Substitutions in a minibinder against a bacterial multidrug transporter

The target was a bacterial multidrug transporter, possibly a single domain of it.

Target sequence: MTKMLVHVHTGPQDPTKATLAFLVAATAAEEEDVSVFLAGDAVHLFAPETIASLEGQGTGRLRDHLQRIEKAGGTYYLSGKSAAARGYDDSILAERPASFAMPDVLVRLAREADCVLCY

Starting binder sequence: SEEEYERRARAALREVVEAARRNPDISEAEIQAILNRHLGEGAVSESRLGSIKLTVRYALSLAKKRRSDAEAREVIEEFVDNVARKLLRARRN

Backbone model:
Amino acid sequence: MTKMLVHVHTGPQDPTKATLAFLVAATAAEEEDVSVFLAGDAVHLFAPETIASLEGQGTGRLRDHLQRIEKAGGTYYLSGKSAAARGYDDSILAERPASFAMPDVLVRLAREADCVLCY
Amino acid sequence: SEEEYERRARAALREVVEAARRNPDISEAEIQAILNRHLGEGAVSESRLGSIKLTVRYALSLAKKRRSDAEAREVIEEFVDNVARKLLRARRN
């Protein structure tokens, strides 16, 4: 098994579930080709102040998980429609291995993945 | 052989890095052309091309922030190692 998609809908209003998604993605990225797709309220997770502060109960810090994913070669896709609807522009991607994407990319990632996890 | 494939994958990825250094807006089609020359047609799926583009750009960003050429090369070789291992694993499946 070589490809995993982590599809995240949960935003910072549920810190434990949101950080769990990224903990799982970071853990999988050690051995698997991991992509994370953020949609809906999950796009808020990429806001710099949220990355700096979000921590879940027993599920660690978002900041630490992002560092692990990026070091391991994981990638992110943010729903372009979800981001625009919430007032984000290209700067939310920072210099991370991230791109805006539309639903066609999500469908392609899911079809090519050996495993899909949704949070 | 797996050893030869890995050697070719590393060479391909190093060429992708150099192409991306010259053109930060390198296309997936250009990355695909490089990978195909080294590994054969259809060696890498569309989703992997997207991943490679994003991670090459990220690796170059990190390397640019290093104080020495040696540290910058280390960053690039870590990227090459990670992606080559994933490509070899994908080939086995």
């Amino acid at each position: 098994m070589t490809k995993m998609l982590v599809h995240v809908h949960t935003g910072p209003q549920d810190p434990t579930k949101a950080t769990l998604a990224f903990l799982v993605a970071a853990t999988a990225a050690e051995e698997e080709d991991v992509s994370v797709f953020l949609a809906g309220d999950a796009v808020h997770l990429f806001a710099p102040e949220t990355i700096a502060s979000l921590e879940g109960q027993g599920t660690g810090r978002l900041r630490d998980h992002l560092q692990r994913i990026e070091k391991a070669g994981g990638t992110y896709y943010l729903s372009g429609k979800s981001a625009a609807a919430r007032g984000y522009d290209d700067s939310i991607l920072a210099e991370r291995p991230a791109s805006f994407a539309m639903p066609d990319v999500l469908v392609r990632l899911a079809r090519e993945a050996d495993c899909v996890l949704c949070y | 052989s797996e050893e030869e494939y890995e050697r070719r994958a590393r060479a391909a990825l190093r060429e992708v890095v150099e192409a991306a250094r010259r053109n930060p807006d390198i296309s997936e089609a250009e990355i695909q052309a490089i990978l195909n020359r080294h590994l054969g047609e259809g060696a890498v799926s569309e989703s992997r091309l997207g991943s490679i583009k994003l991670t090459v750009r990220y690796a170059l960003s990190l390397a640019k922030k290093r104080r020495s050429d040696a540290e910058a090369r280390e960053v690039i070789e870590e990227f090459v190692d990670n992606v080559a291992r994933k490509l070899l694993r994908a080939r086995r499946n």

All structures and effects on binding are computed predictions, and none has been tested by experiment.

The first mutant combined L54E and R57A in the binder's third helix. Leu54 had packed against target Thr75, Tyr77, Pro97, Ala98 and Ser99, while Arg57 only grazed Ala98. The modelled interaction became much weaker, with no reliable placement of the binder. Burying a carboxylate on this largely uncharged patch was probably costly, although the substitutions were not separated. The starting design remained the parent, the best so far.

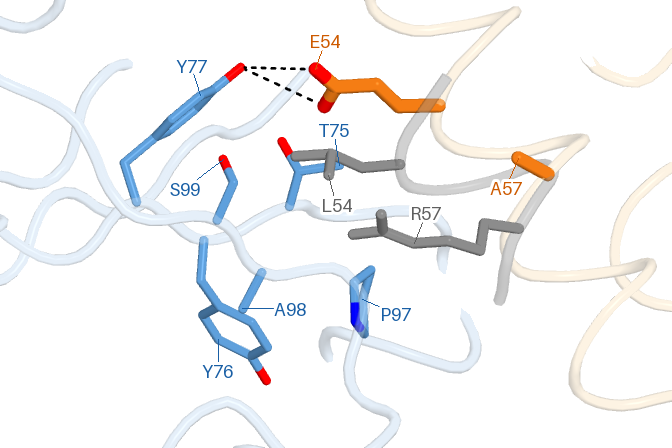
L54E and R57A near target Thr75, Tyr77 and Pro97, with old side chains gray, new ones orange and target residues blue. These views use one predicted model apiece and draw its polar contacts as dashes; the text counts only contacts that most of the models share.

L54S was paired with R85K. Binder Leu54 had covered the patch around target Tyr77, and Arg85, in the fourth helix, had brushed target Glu30. Predicted binding was far weaker, and both were dropped. No dependable complex emerged. Since lysine preserved the charge at 85, the likelier cause was that a small, polar serine could not replace leucine's hydrophobic surface.

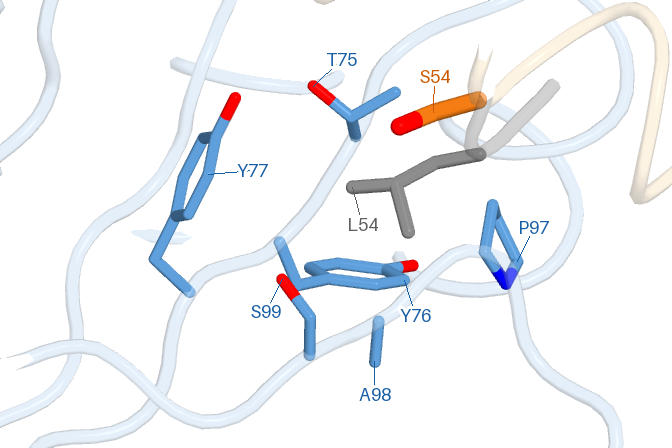
L54S with target Thr75, Tyr77, Pro97 and Ala98.

S47T altered a serine in the binder's third helix that hydrogen-bonded to target Lys3 and Glu112. The modelled interaction grew stronger, and this mutant became the parent. Thr47 kept a hydrogen bond to Glu112 and now also packed against Arg108 and Leu109, suggesting that its added methyl group fitted the target helix. Elsewhere, binder Glu78 gained a salt bridge to target Lys71, and Leu54 lost contact with Ser99.

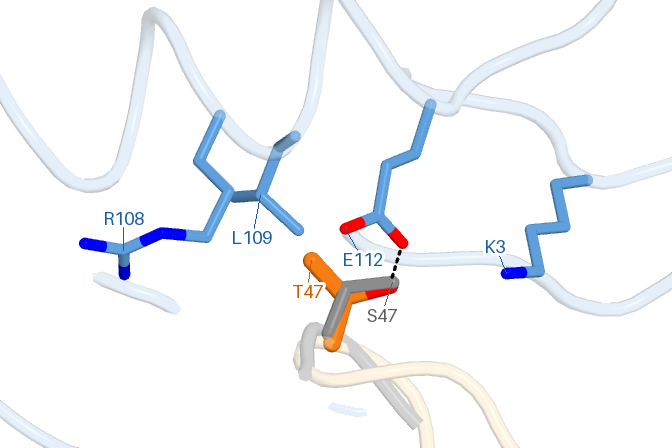
S47T with target Lys3, Arg108, Leu109 and Glu112.

T47K replaced the binder threonine lying against target Arg108, Leu109 and Glu112. This weakened the modelled interaction sharply, so threonine stayed. Lys47 rested on Lys3 and Glu112 without the former hydrogen bond or Leu109 contact. Binder Ser45 also lost its hydrogen bonds, and Glu46 its packing on Arg108. A long, positive side chain probably fitted poorly so near the target's Lys3 and Arg108.

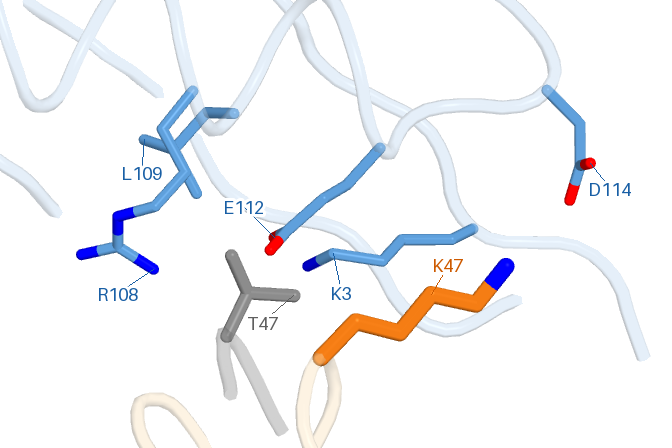
T47K with target Lys3, Arg108, Leu109 and Glu112.

R48S and S61Y were introduced together in the third helix. Binder Arg48 had formed a salt bridge with target Asp33 but sat close to the like charge of Lys3, and Ser61 had hydrogen-bonded to target Glu95. The modelled interaction strengthened, and both entered the parent. Ser48 hydrogen-bonded to Lys3 and Tyr61 packed on Glu95, although binder Lys65 lost its salt bridge to that glutamate. Relief of repulsion, broader packing or both may have contributed.

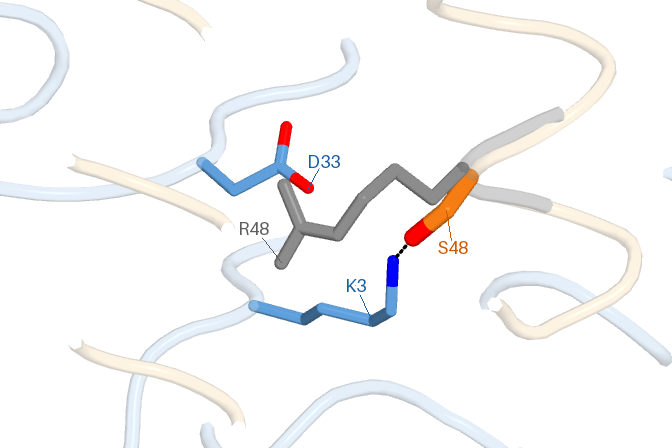
R48S with target Lys3 and Asp33.

The next mutant carried Y58W and K86L. Binder Tyr58 had hydrogen-bonded to target Glu70 and lain along Glu95, Arg96 and Pro97, while Lys86 touched Asp33 and bonded to the Ala72 backbone. A much weaker predicted interaction ruled the pair out. The binder had no well-defined position. Tryptophan is bulkier than tyrosine and lacks its hydroxyl, and leucine's side chain cannot hydrogen-bond, so either could have been responsible.

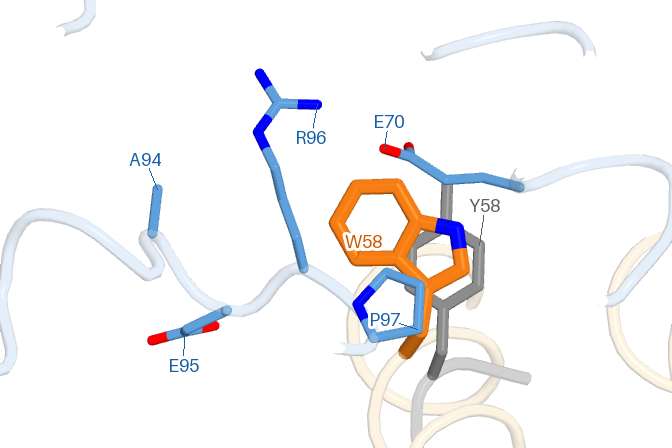
Y58W with target Glu70, Glu95, Arg96 and Pro97.

T47V came with L54A. Binder Thr47 had offered hydrogen bonds to target Lys3 and Glu112, and Leu54 had occupied the Tyr77 patch. The modelled interaction was greatly weakened, leaving the parent unchanged. No trustworthy arrangement was found. Valine keeps threonine's shape without its hydroxyl, and alanine removes most of leucine's bulk, so two anchors may have been compromised at once.

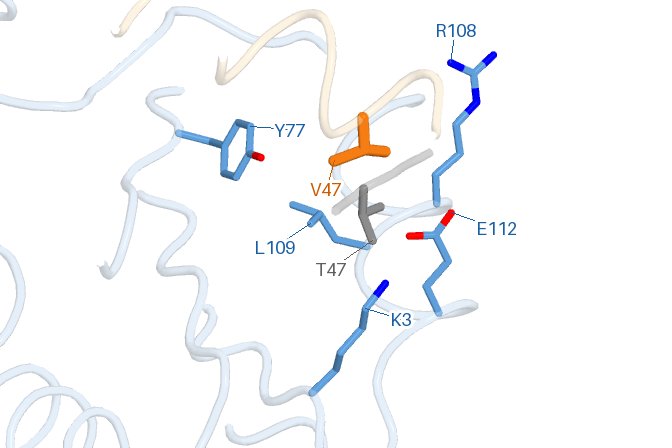
T47V with target Lys3, Arg108, Leu109 and Glu112.

L54I and R89Y changed the binder leucine on the Tyr77 patch and a fourth-helix arginine that held target Glu31 through a salt bridge and a bond to its backbone. Predicted binding was about the same, and neither was kept. Ile54 reached the same residues as leucine, suggesting that a similarly sized aliphatic group was acceptable. Tyr89 packed on target Met1 and Thr2, perhaps offsetting lost contacts from binder Thr55, Tyr58 and Asn82.

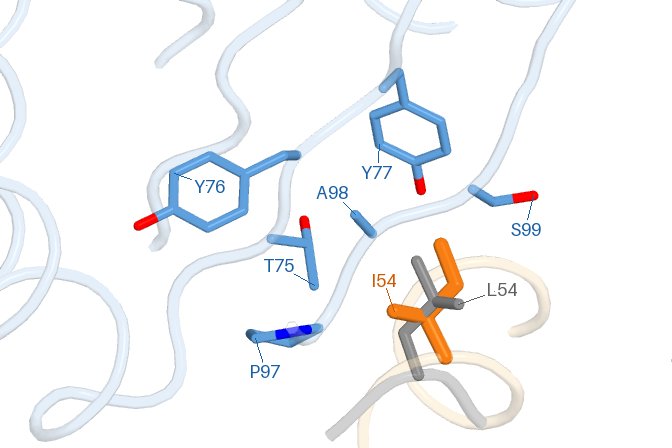
L54I with target Thr75, Tyr77, Pro97 and Ala98.

E78D and R89L altered binder residues that formed salt bridges with target Lys71 and Glu31, respectively. The modelled interaction hardly changed, and the parent was retained. The shorter Asp78 had no persistent partner, while Leu89 settled against target Met1. These bridges apparently added little, as is common where water competes for charged groups, or the new packing compensated.

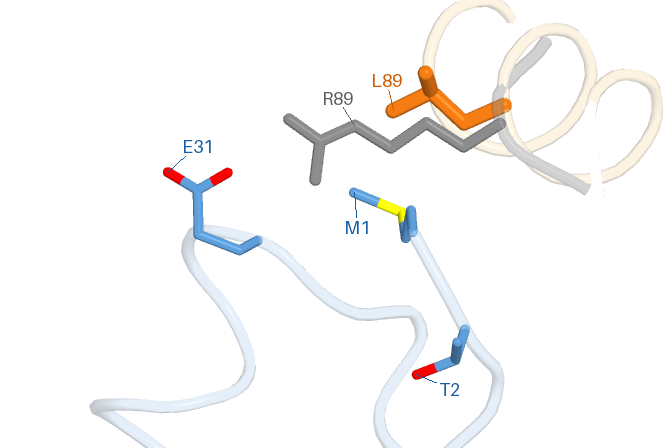
R89L with target Met1, Thr2 and Glu31.

G50M and A90E enlarged two small binder residues. Gly50, in the third helix, had scarcely reached target Tyr77, and Ala90, in the fourth, had only skimmed Met1 and Thr2. The result was a stronger modelled interaction, and both were carried forward. Met50 packed on target Tyr77 and Val105, and Glu90 formed a salt bridge with Lys3. Methionine plausibly filled vacant hydrophobic space while glutamate complemented a positive charge, but their shares could not be distinguished.

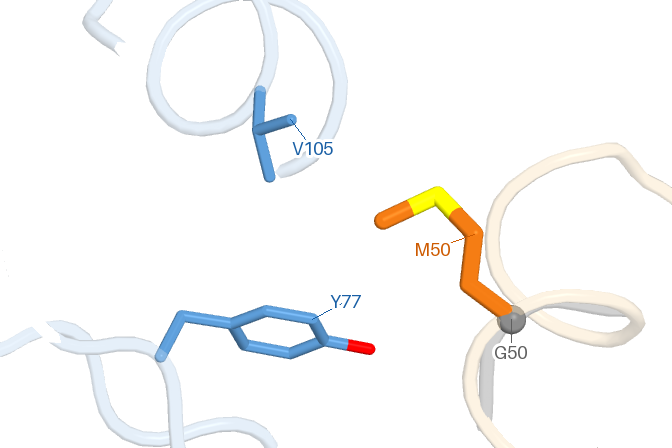
G50M with target Tyr77 and Val105.

Y58R replaced the binder tyrosine that bonded to target Glu70 and packed on Arg96 and Pro97. The modelled interaction weakened drastically, and tyrosine was kept. The mutant could not be placed with confidence. Arginine might have paired with Glu70, but it probably lost the ring's fit against Pro97 and brought positive charge near Arg96. Made alone, this substitution implicated position 58 directly.

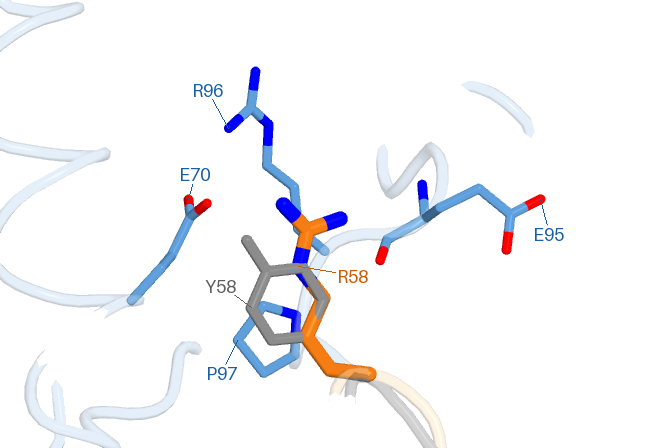
Y58R laid onto the parent's pose, with target Glu70, Arg96 and Pro97.

L54F and Y61F put phenylalanine in place of the binder leucine on the Tyr77 patch and the tyrosine against target Glu95. Predicted binding came out much weaker, and both were discarded. Each new ring touched the same residues as its predecessor, but binder Thr55 lost its packing on Gly73, Tyr58 lost its packing on Glu70, and Glu90 approached the like charge of Asp33. The bulkier Phe54 may have displaced the helix, though the missing hydroxyl at 61 could also have mattered.

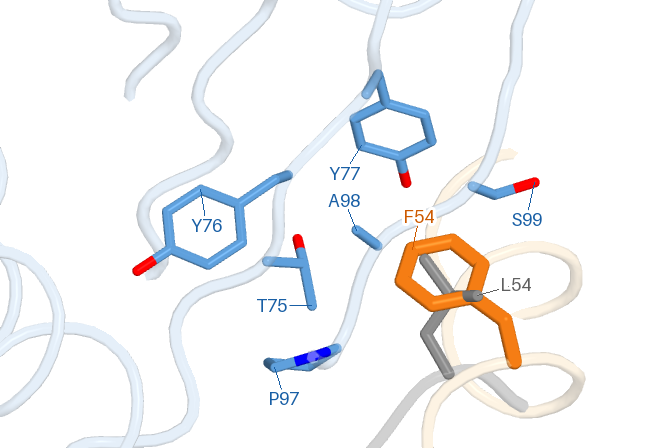
L54F with target Thr75, Tyr77, Pro97 and Ala98.

E78D was tried again, with K86S. Binder Glu78 had paired with target Lys71, while Lys86 formed a salt bridge with Asp33 and bonded to the Gly73 backbone. The modelled interaction held steady, and the parent stood. This time Asp78 kept the bridge to Lys71. Ser86 hydrogen-bonded to Asp33, and binder Arg89 gained a salt bridge to it, so neighboring polar groups seemed able to cover for the lysine.

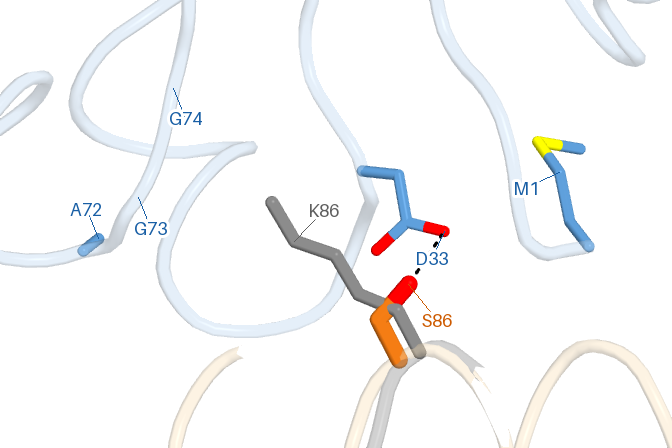
K86S with target Asp33, Ala72 and Gly73.

R57G removed a binder side chain that had no lasting contact with the target. Predicted binding was essentially unaffected, and the substitution was not adopted. Gly57 made no stable contact either. The arginine thus seemed dispensable, which pointed to L54E as the main problem in the first mutant.

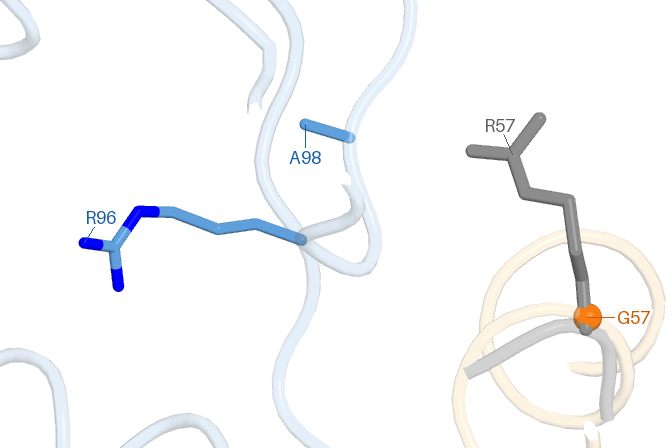
R57G near target Arg96 and Ala98.

S45P was combined with M50L. Binder Ser45, in the loop before the third helix, had hydrogen-bonded to target Glu112, and Met50 had spanned Tyr77 and Val105. The modelled interaction became weaker, so neither was retained. Pro45 barely met Glu112, Leu50 touched only Tyr77, and binder Glu90 lay close to the negative Asp33. Proline's lack of a hydrogen-bond donor and leucine's shorter reach were both plausible causes.

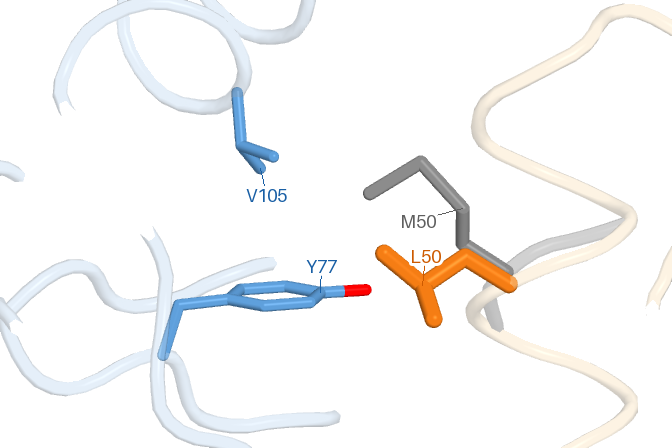
M50L with target Tyr77 and Val105.

N82D and E90F changed binder Asn82, which bonded to the backbone of target Lys71, and Glu90, the salt-bridge partner of Lys3. The modelled interaction stayed comparable, and the parent was kept. Asp82 made only marginal contact with Lys71, and binder Glu78 and Lys86 lost their salt bridges. Phe90 packed on target Met1, Lys3 and Asp33, however, and Met50 reached Leu109. Added packing may have balanced the polar losses.

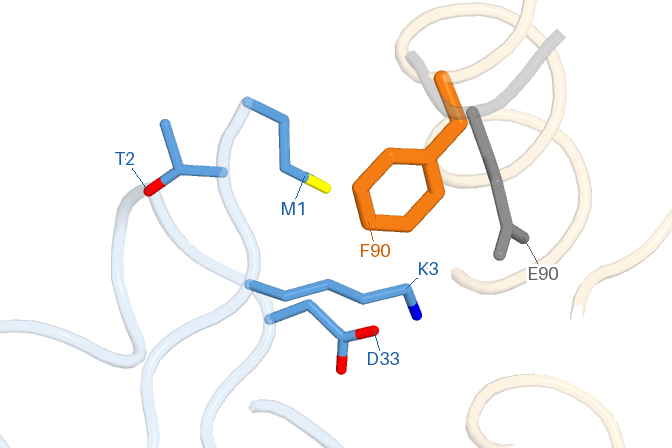
E90F with target Met1, Lys3 and Asp33.

E46T and S51F both lay in the binder's third helix. Glu46 had formed a salt bridge with target Arg108 while sitting near the like charge of Glu112, and Ser51 had lightly touched Gly73, Thr75 and Tyr77. The modelled interaction was far weaker, and both were rejected. No convincing complex was obtained. Phenylalanine may have been too large for the space at 51, and threonine could not sustain the salt bridge, but neither was examined alone.

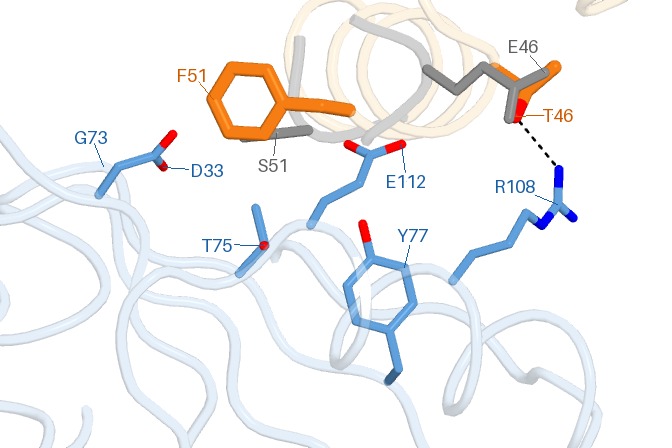
S51F and E46T with target Gly73, Thr75, Tyr77, Arg108 and Glu112.

The best design overall carried S47T, R48S, G50M, S61Y and A90E. Its interface was confidently modelled, and its predicted interaction was much stronger than that of the starting binder.

Final binder sequence: SEEEYERRARAALREVVEAARRNPDISEAEIQAILNRHLGEGAVSETSLMSIKLTVRYALYLAKKRRSDAEAREVIEEFVDNVARKLLRERRN

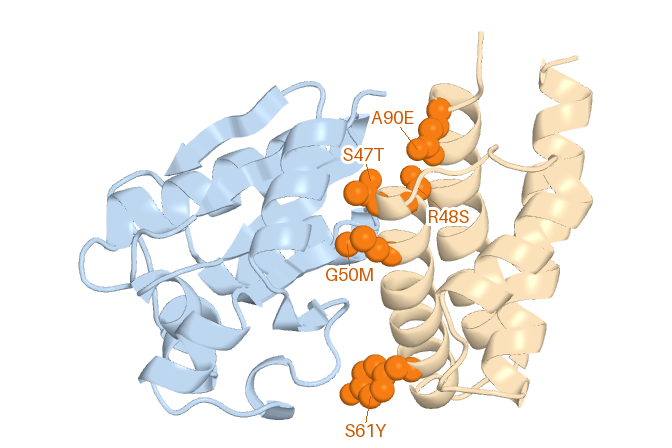
The final complex, with the target pale blue, the binder pale orange and side chains that differ from the start as orange spheres.

For this target, the predictions favored an interface carried by the binder's third helix. Position 54 suited a medium-sized aliphatic residue, leucine or isoleucine, against target Thr75, Tyr77 and Pro97 to Ser99. Position 58 suited tyrosine, with its ring on Pro97 and a hydrogen bond to Glu70. Position 47 suited threonine, which both packed on Leu109 and bonded to Glu112. Paired substitutions also supported methionine at 50 reaching target Val105, serine at 48 beside Lys3 and tyrosine at 61 on Glu95, along with keeping Ser45 and Glu46 opposite Glu112 and Arg108.

The binder's fourth helix was more forgiving, accepting polar alternatives at 78, 82 and 86, hydrophobic ones at 89, and either glutamate or phenylalanine at 90. The predictions argued most directly against lysine at 47 and arginine at 58. With less certainty, because other substitutions accompanied them, they also disfavored small, charged or aromatic residues at 54, tryptophan at 58, a large ring at 51 and proline at 45.